# A Minibinder Against a Cupin-Fold Protein from Serpentinimonas maccroryi

## The starting design

The starting design was a helical minibinder of 94 residues, set against a predicted enzyme of the cupin superfamily from Serpentinimonas maccroryi, or possibly one domain of it. All structures and binding outcomes described here were computed, and none was measured.

Target sequence: MSEHDLFRFGPLPSGEPELSRPRRDRRIAGLPLRQTWDLLDAPLQGARTFSTGLWRCEVGEWAIAFGPTEREVFTVLEGRCRIRRDDGSHVEAGPGQTIHIPPGFTGSFQVLEAVLKVYVIVE

Starting binder sequence: SVLEQVRRMTTNQLMRLYRQILREARELRGEPETDSEHDILTPAQAALLLGGGGSDERRRRHHLRVLRAVRRVFEERGNTASVAAVDAALREVA

Predicted starting complex, target first:
Amino acid sequence: MSEHDLFRFGPLPSGEPELSRPRRDRRIAGLPLRQTWDLLDAPLQGARTFSTGLWRCEVGEWAIAFGPTEREVFTVLEGRCRIRRDDGSHVEAGPGQTIHIPPGFTGSFQVLEAVLKVYVIVE
Amino acid sequence: SVLEQVRRMTTNQLMRLYRQILREARELRGEPETDSEHDILTPAQAALLLGGGGSDERRRRHHLRVLRAVRRVFEERGNTASVAAVDAALREVA
Repeated sequence: MSEHDLFRFGPLPSGEPELSRPRRDRRIAGLPLRQTWDLLDAPLQGARTFSTGLWRCEVGEWAIAFGPTEREVFTVLEGRCRIRRDDGSHVEAGPGQTIHIPPGFTGSFQVLEAVLKVYVIVE
Repeated sequence: SVLEQVRRMTTNQLMRLYRQILREARELRGEPETDSEHDILTPAQAALLLGGGGSDERRRRHHLRVLRAVRRVFEERGNTASVAAVDAALREVA
């Protein structure tokens, strides 16, 4: 996929995903398998990057920490998740709902029902 | 060699490697360690970054070496936007 292409993807992923699980020291619950179909990584000005793709994740929870210029917007296509703040509050999303995670965010990603999401990340 | 390995990567793989190097370099300077749900590398990319073991200075030099190889491959492919991004990264990491 070239950053210069006009393309469409989703709602279902195709091809082989890259697999991961949360690092042991960041796991809060479960041992969720994460599947990433990273469709585009492109440069932005000033050593920044743009990425977009599809992602699946099993039920579980792990700590997240975003960099000072890292921002994510994602829309849930299947399942249900919460982004939990350090103070214990959260924002929840199910199918059709979108979450914004701001730069510098610390908290957790909690998957309540196995998730499929489309994401855009700048960093 | 690093350059030979980098030449085998797709543009998306190169951008992921570049992004991961930036994160590691920033962490090395004392920025908080980051972990978003999407940060995975192929085994080949992970092996490239493991070559930077040891002192912080050796790791920084290794990051620069990989970034220079990535820059060269983007340049060979005529990807001027990515070359500019890597040049900014080289200034940041140096």

The binder's second helix lay across an acidic stretch of the target's strands. Its Arg16 formed salt bridges with target Glu18, Asp38 and Asp41, its Arg19 with Asp41, and its Arg23 with Glu123. On the same helix, Asn12 hydrogen-bonded to the target backbone, while Met15, Tyr18 and Leu22 rested against the target's surface.

The loop after that helix reached more varied chemistry. Binder Glu33 and Asp35 paired with target arginines, and binder Glu37 and His38 sat among aromatic residues near target Lys117. From the fifth helix, binder Ala88 touched target Gly46 and Ala47.

Each step applied edits to the incumbent, the best design up to that point, and was judged against it.

## Step 1: Thr10Ser/Ile40Pro/Leu41Pro

Thr10Ser/Ile40Pro/Leu41Pro was strongly disfavored by the calculation and was dropped. Of these binder residues, only Ile40 had made a consistent contact, against target Glu18 and Thr36. The variant could not be placed reliably on the target. Consecutive prolines restrict a backbone and may have distorted the loop just beyond binder His38, although no edit was tested alone.

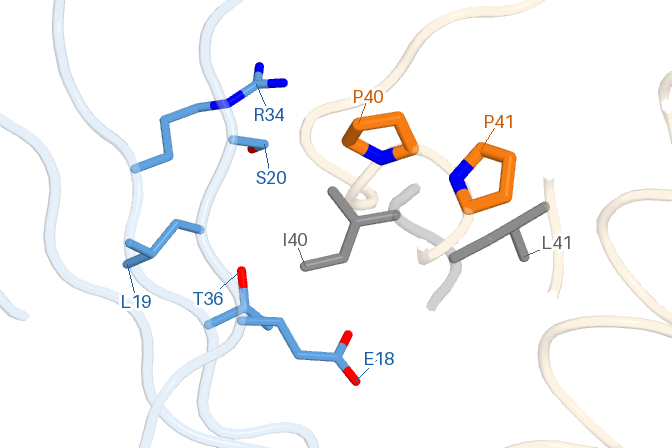
Binder edits Ile40Pro and Leu41Pro near target Glu18, Ser20 and Thr36, with old side chains in gray, new ones in orange and target residues in blue. Each close-up shows one of several predicted models, with close polar atoms joined by dashes; the description keeps to bonds found in a majority of the models.

## Step 2: Arg19Ala/Glu33Gln/Asp35Thr

With Arg19Ala/Glu33Gln/Asp35Thr, predicted binding was greatly reduced, and the incumbent stayed. Binder Arg19 had paired with target Asp41 and hydrogen-bonded to Ser51. Binder Glu33 had paired with target Arg23 and Arg26, and binder Asp35 with that same Arg26. Every replacement was neutral, so lost charge pairing in both helix and loop plausibly explains why no dependable bound structure emerged.

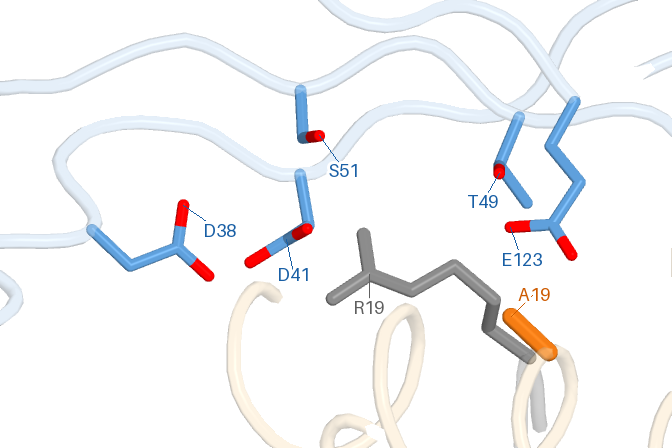
Arg19Ala, laid onto the earlier design's pose, with target Asp41, Ser51 and Glu123.

## Step 3: Arg16Leu/His38Phe/Glu92Lys

Arg16Leu/His38Phe/Glu92Lys came out far behind in the prediction and was discarded. Its position on the target was uncertain. Leucine could not replace the salt bridges of binder Arg16. Phenylalanine kept a ring for target Trp55, Tyr119 and Ile121, but lacked the nitrogen through which histidine had hydrogen-bonded to Lys117. Either loss may have mattered, whereas binder Glu92 had only grazed target Ala47.

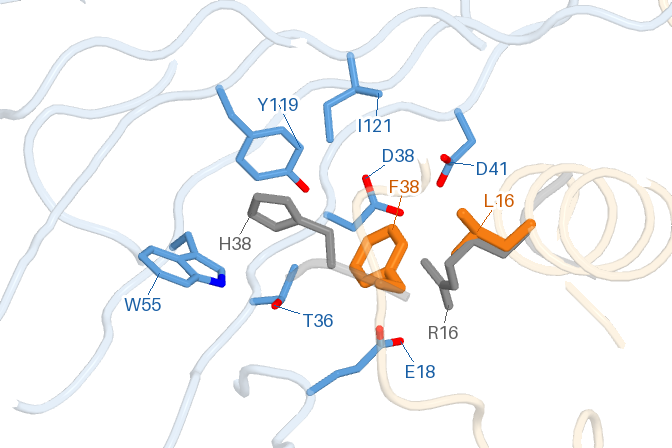
His38Phe and Arg16Leu, laid onto the earlier design's pose, with target Glu18, Asp38, Asp41, Trp55 and Tyr119.

## Step 4: Ile21Thr

Ile21Thr was favored by the calculation and became the incumbent. Neither the old nor the new side chain, on the second helix, held a lasting contact with the target. Elsewhere, binder Met15 gained a contact with target Thr49, and binder Leu22 lost its contact with Ala47. The helix may have settled a little differently, but the contacts offer no clear explanation.

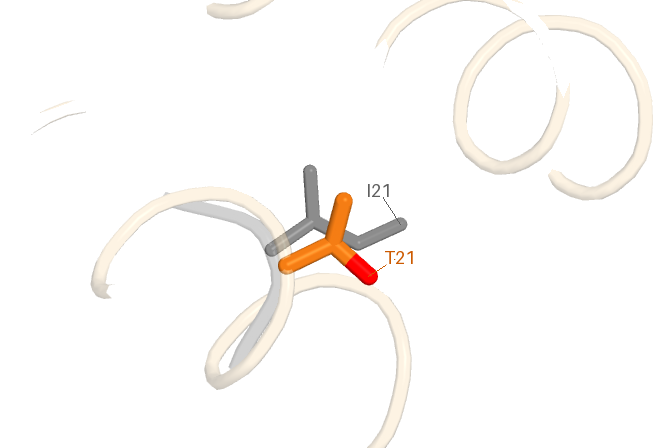
Ile21Thr, with no target residue close enough to be drawn.

## Step 5: Thr34Ser/Asp35Glu/Ser36Gln

The Thr34Ser/Asp35Glu/Ser36Gln variant was expected to be a much weaker binder and was set aside. Binder Thr34 had rested on target Gly67, and binder Ser36 had touched Phe66 and hydrogen-bonded to Glu70. Between them, Asp35 had joined target Arg26 by a salt bridge and Ala65 by a backbone hydrogen bond. The edits preserved charge and polarity, yet gave no trustworthy complex, suggesting that side-chain length and shape matter in this stretch.

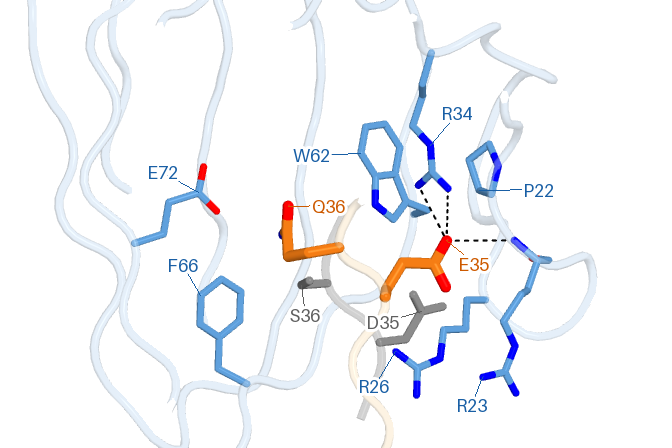
Asp35Glu and Ser36Gln near target Arg23, Arg26, Trp62 and Phe66.

## Step 6: Asn12Lys/Met15Trp/Ala88Asn

For Asn12Lys/Met15Trp/Ala88Asn, predicted binding fell sharply, leaving the incumbent in place. Binder Asn12 had hydrogen-bonded to the backbone of target Asp38, Leu39 and Asp41 and touched Leu40. Lysine kept only the bond to Asp38. An amide can both donate and accept hydrogen bonds, while lysine only donates, which makes this edit a likely contributor. Binder Trp15 and Asn88 kept their predecessors' partners, though their extra bulk may also have hurt. New contacts from binder Arg16 to target Glu18 and binder Ile40 to Ser20 did not compensate.

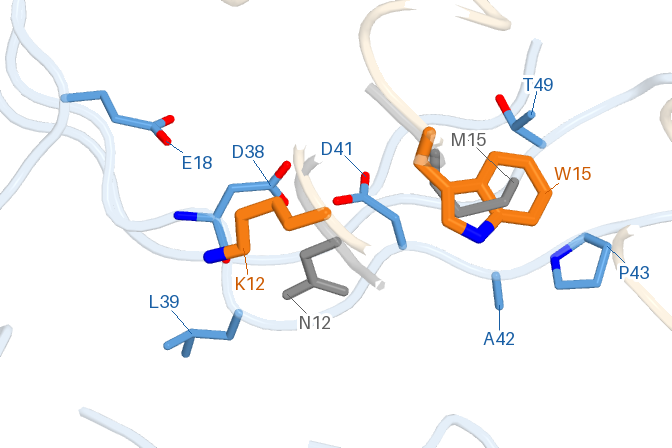
Met15Trp and Asn12Lys with target Asp38, Leu39, Asp41, Pro43 and Thr49.

## Step 7: Met15Ala/Glu37Thr/Ser82Lys

The calculation heavily disfavored Met15Ala/Glu37Thr/Ser82Lys, which was not kept. Binder Met15 had spanned target Asp41, Ala42, Pro43 and Thr49, but alanine reached only Asp41. Binder Thr37 hydrogen-bonded to target Trp55, Glu72 and Lys117, yet gave up glutamate's salt bridge with Lys117 and its packing against Trp55 and Trp62.

Binder Lys82 gained a salt bridge with target Asp41, while binder Asn12 lost its backbone bonds to that residue and Leu39. The new polar contacts apparently could not make up for the lost ones and the reduced packing.

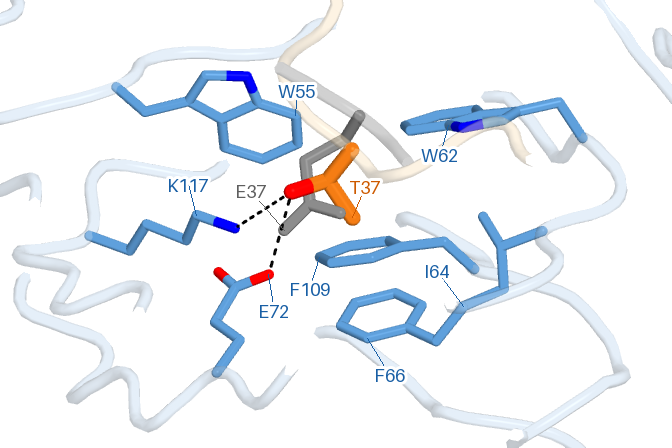
Glu37Thr among target Trp55, Trp62, Glu72, Phe109 and Lys117.

## Step 8: Met9Leu/Glu33Pro/Ile40Val

Predicted binding improved with Met9Leu/Glu33Pro/Ile40Val, and all three edits were carried forward. Binder position 9 stayed out of regular contact. Pro33 surrendered the salt bridges to target Arg23 and Arg26 and only brushed Arg26 and Ala65, so those bridges were dispensable in this combination. Binder Val40 lay against target Ser20, where isoleucine had touched Thr36 and Asp38. Proline may have stiffened the loop helpfully, or valine may have fitted better, but the step could not separate them.

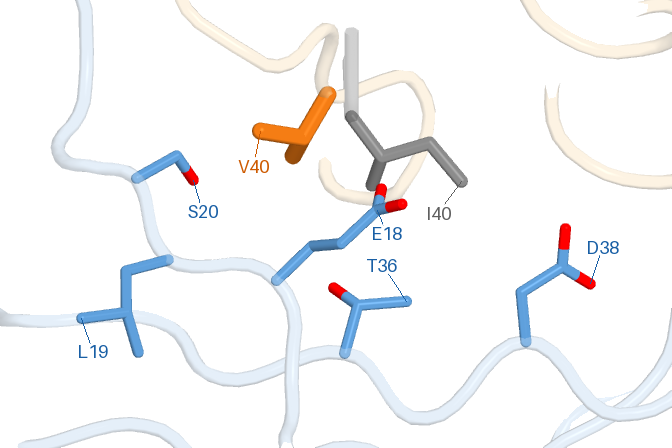
Ile40Val with target Glu18, Ser20, Thr36 and Asp38.

## Step 9: Val70Ile

Val70Ile left predicted binding essentially unchanged and was not adopted at this step. The residue sat in the binder's fourth helix and engaged the target in neither form. An extra methylene group away from the interface would be expected to matter little.

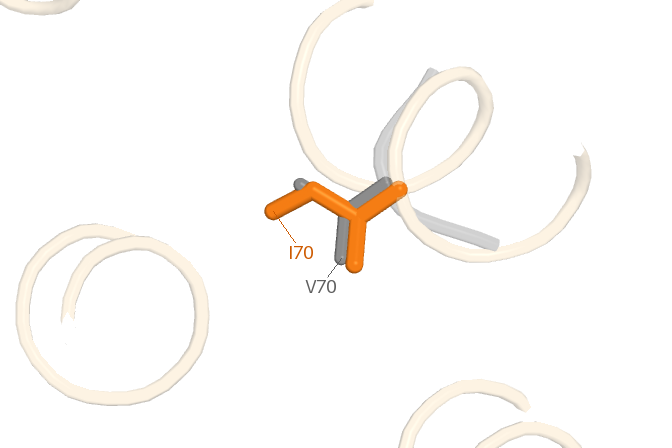
Val70Ile, with no target residue within drawing range.

## Step 10: Arg19Tyr/Arg26Gly/Ser36Lys

Arg19Tyr/Arg26Gly/Ser36Lys finished far behind in the prediction and was abandoned. Binder Arg19 had by now been bridging target Asp41 and Glu123, which a neutral tyrosine cannot do by charge. Binder Ser36 had hydrogen-bonded to target Glu70, and lysine, though suitably charged, may have been too long. Binder Arg26 had scarcely reached target Ala47, but glycine there could have loosened the helix. With no reliable bound model, these remain possibilities.

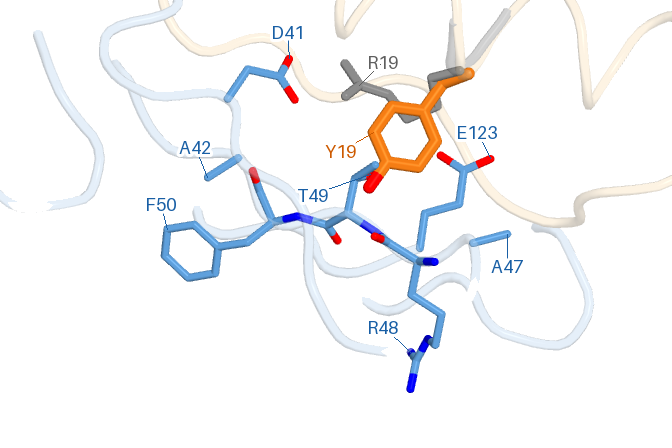
Arg19Tyr, laid onto the earlier design's pose, with target Asp41, Thr49 and Glu123.

## Step 11: Thr80Ala

The calculation rated Thr80Ala about level with the incumbent, which was retained. This position in the binder's fifth helix had no persistent target partner before or after. Alanine generally suits a helix better than threonine, but that brought no evident benefit here.

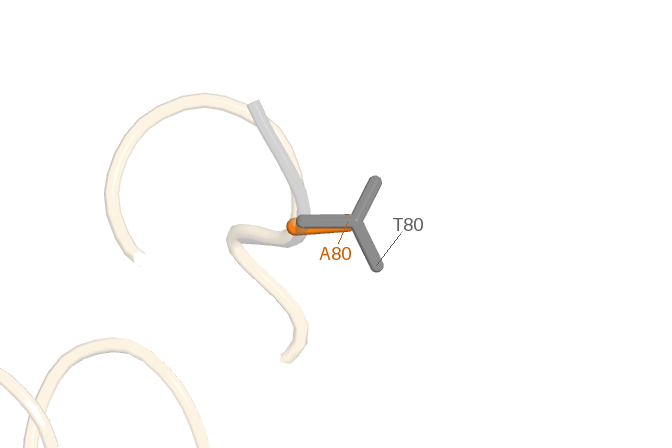
Thr80Ala, with no target residue near enough to appear.

## Step 12: Glu37Trp/Thr42His/Ala88Gly

Glu37Trp/Thr42His/Ala88Gly was expected to bind far more weakly and went no further. No convincing arrangement with the target was found. Binder Glu37 had lain against target Trp55, Trp62 and Phe109 while pairing with Lys117. Tryptophan might seem suited to such neighbors, but it removed the charge and added considerable bulk. Glycine also removed binder Ala88's methyl group from beside target Gly46 and Ala47, while binder Thr42 had only skimmed target Glu18.

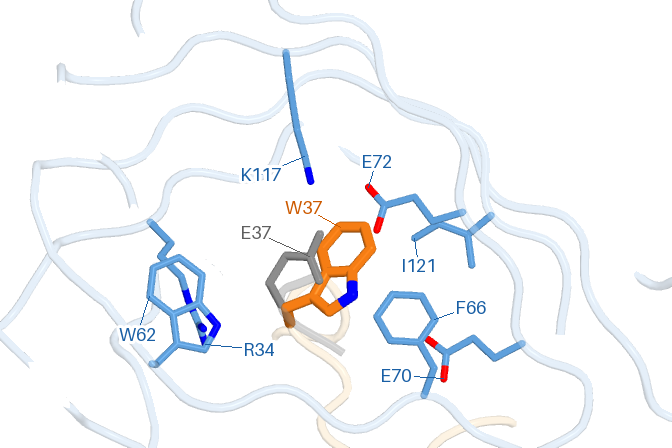
Glu37Trp near target Trp62, Phe66, Glu72 and Lys117.

## Step 13: Ser36Thr/Val40Ala/Ala88Arg

Ser36Thr/Val40Ala/Ala88Arg greatly reduced predicted binding, so the incumbent stood. Threonine kept the hydroxyl that binder Ser36 had offered target Glu70, but added a branch. Alanine shortened the binder side chain touching target Ser20, and arginine put a long, charged group where binder Ala88 had met the target's Gly46 and Ala47. Crowding is a reasonable guess, though the complex was too uncertain to show it.

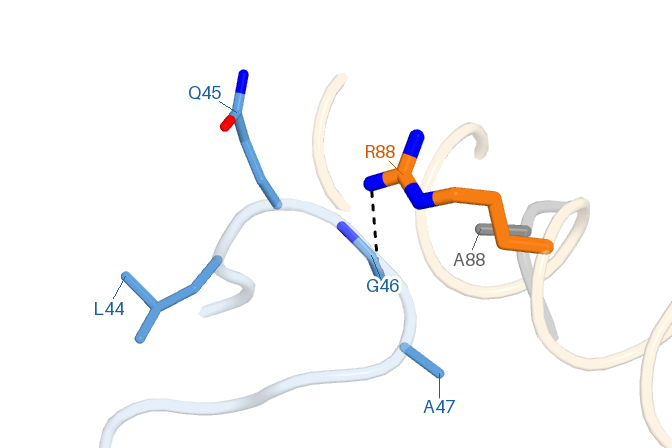
Ala88Arg beside target Leu44, Gln45, Gly46 and Ala47.

## Step 14: Arg23Glu

Arg23Glu was strongly disfavored by the calculation and was rejected. Binder Arg23 had formed salt bridges with target Glu70 and Glu123. Reversing its charge would place an acid between two others, presumably turning attraction into repulsion, and the binder no longer had a well-defined placement. Here the loss could be assigned to a single edit.

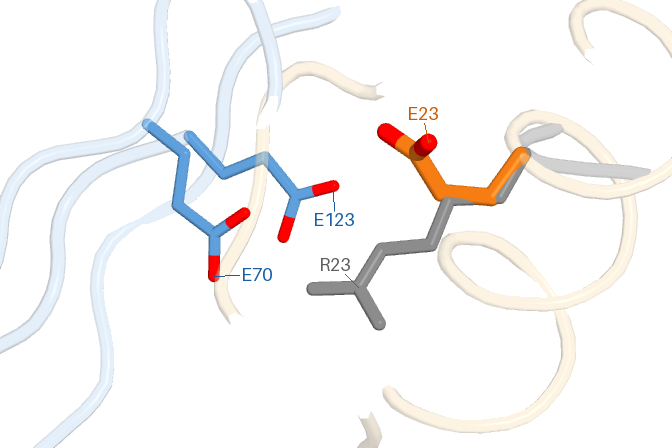
Arg23Glu, laid onto the earlier design's pose, with target Glu70 and Glu123.

## Step 15: Arg23Ile/Glu37Ile/His38Tyr

Arg23Ile/Glu37Ile/His38Tyr trailed the incumbent by a wide margin in the prediction and was dropped. The isoleucines removed the charges that had paired binder Arg23 with target Glu70 and Glu123, and binder Glu37 with Lys117. The larger tyrosine was unlikely to reproduce binder His38's hydrogen bonds to target Glu72 and Lys117. No credible complex resulted, consistent with these sites needing well-placed polar groups, including those surrounded by aromatic rings.

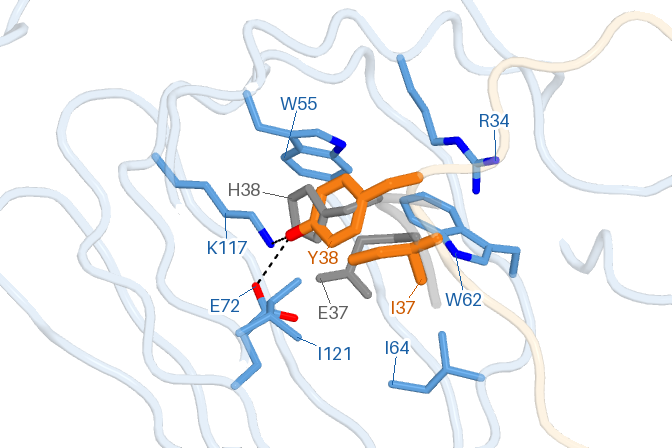
Glu37Ile and His38Tyr with target Trp55, Trp62, Glu72, Lys117 and Ile121.

## Step 16: Arg58Ala

With Arg58Ala, predicted binding stayed about the same, and the edit was not carried forward. Neither residue, in the binder's fourth helix, kept any contact with the target. The contrast with binder Arg23 suggests that an arginine's value came from specific pairing more than from the binder's overall charge.

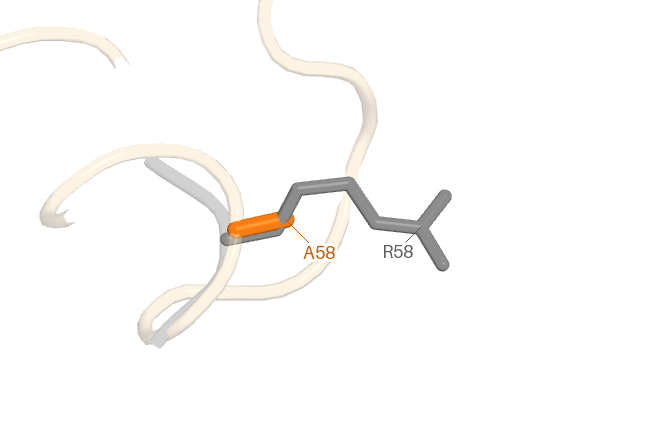
Arg58Ala, with no target residue close enough to show.

## Step 17: Tyr18Phe/Val70Ile/Ser82Ala

Tyr18Phe/Val70Ile/Ser82Ala came out ahead in the prediction and became the incumbent. Binder Tyr18 had hydrogen-bonded to the backbone of target Ala47 and touched Thr49. Phenylalanine gave up that bond and laid its ring against both residues. Binder Ala82, like the serine before it, only grazed target Pro43, and Ile70 remained away from the interface. Since Val70Ile alone had been neutral, the gain may reflect better ring packing, alanine's preference for helices, or both.

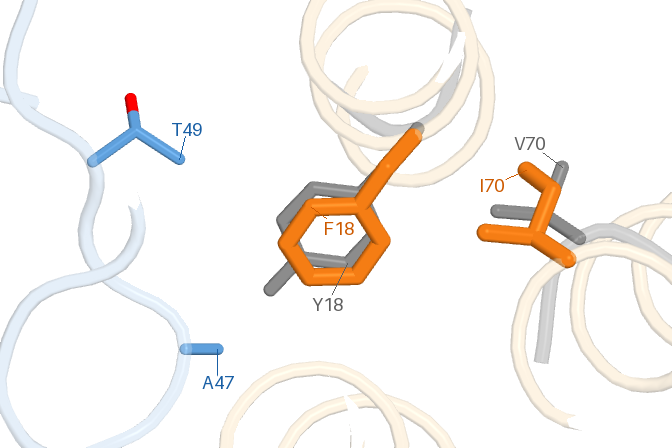
Tyr18Phe and Val70Ile, with target Ala47 and Thr49.

## Step 18: Arg19His/Thr34Gln/Asp35Ile

Arg19His/Thr34Gln/Asp35Ile was expected to be a far weaker binder and was not retained. Binder His19 hydrogen-bonded to target Glu123, but lost arginine's salt bridges to Asp41 and Glu123 and its bond to Thr49. Binder Ile35 kept the backbone bond to target Ala65 and gained packing against Ile64, but lost the salt bridge to Arg26. Binder Gln34 added hydrogen bonds to target Glu70 and Glu123, while binder Asn12 and Met15 shed some contacts. Neutral interactions seem to have been poor substitutes for the charge pairs.

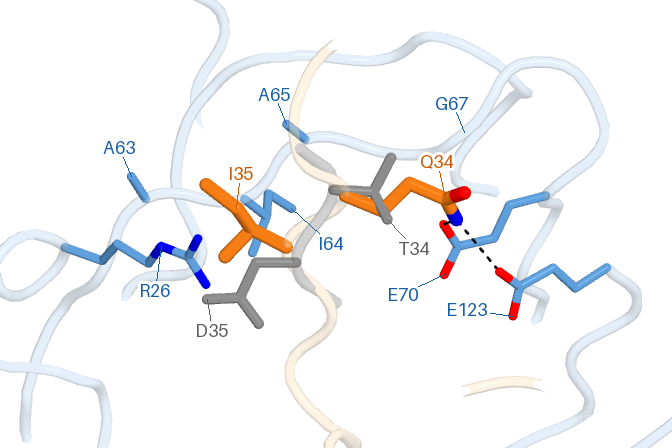
Asp35Ile and Thr34Gln with target Arg26, Ile64, Ala65, Glu70 and Glu123.

## The final design

The best design overall came from step 17 and carried Met9Leu/Tyr18Phe/Ile21Thr/Glu33Pro/Ile40Val/Val70Ile/Ser82Ala. It was expected to be a much stronger binder than the starting design, and its interface was modelled with confidence.

Final binder sequence: SVLEQVRRLTTNQLMRLFRQTLREARELRGEPPTDSEHDVLTPAQAALLLGGGGSDERRRRHHLRVLRAIRRVFEERGNTAAVAAVDAALREVA

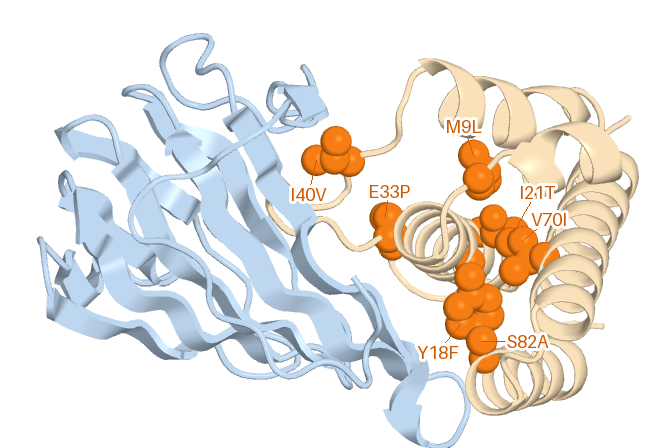
The whole final complex, with the target in pale blue, the binder in pale orange and side chains that differ from the start as orange spheres.

## What this target wants from a binder

The predictions favored a helix presenting positive charges to the target's acids: binder Arg16 to Glu18 and Asp38, Arg19 to Asp41 and Glu123, and Arg23 to Glu70 and Glu123. Only position 23 was tested alone, so the case for the others rests on contacts and combined edits. The same helix was best served by an amide at position 12 for the target backbone, methionine at 15 across target Asp41 to Pro43, and a nonpolar ring at 18 against Ala47 and Thr49.

In the binder's loop, the predictions favored Asp35 for target Arg26 and a small hydroxyl side chain at 36 for Glu70. They also favored Glu37 and His38, which combined packing against aromatic residues with polar bonds to target Lys117, even though Glu37 lay near the like charge of Glu72. Proline at 33 and valine at 40 were compatible with improved predicted binding, and alanine remained the preferred residue at 88, against target Gly46 and Ala47.

The calculation argued most directly against an acid at binder position 23. It also disfavored combinations that neutralized the paired arginines, made positions 35, 37 or 38 hydrophobic, resized the residues at 15, 36 or 88, or put consecutive prolines at 40 and 41. The predicted gains came from edits in and around the interface that left its central polar contacts intact.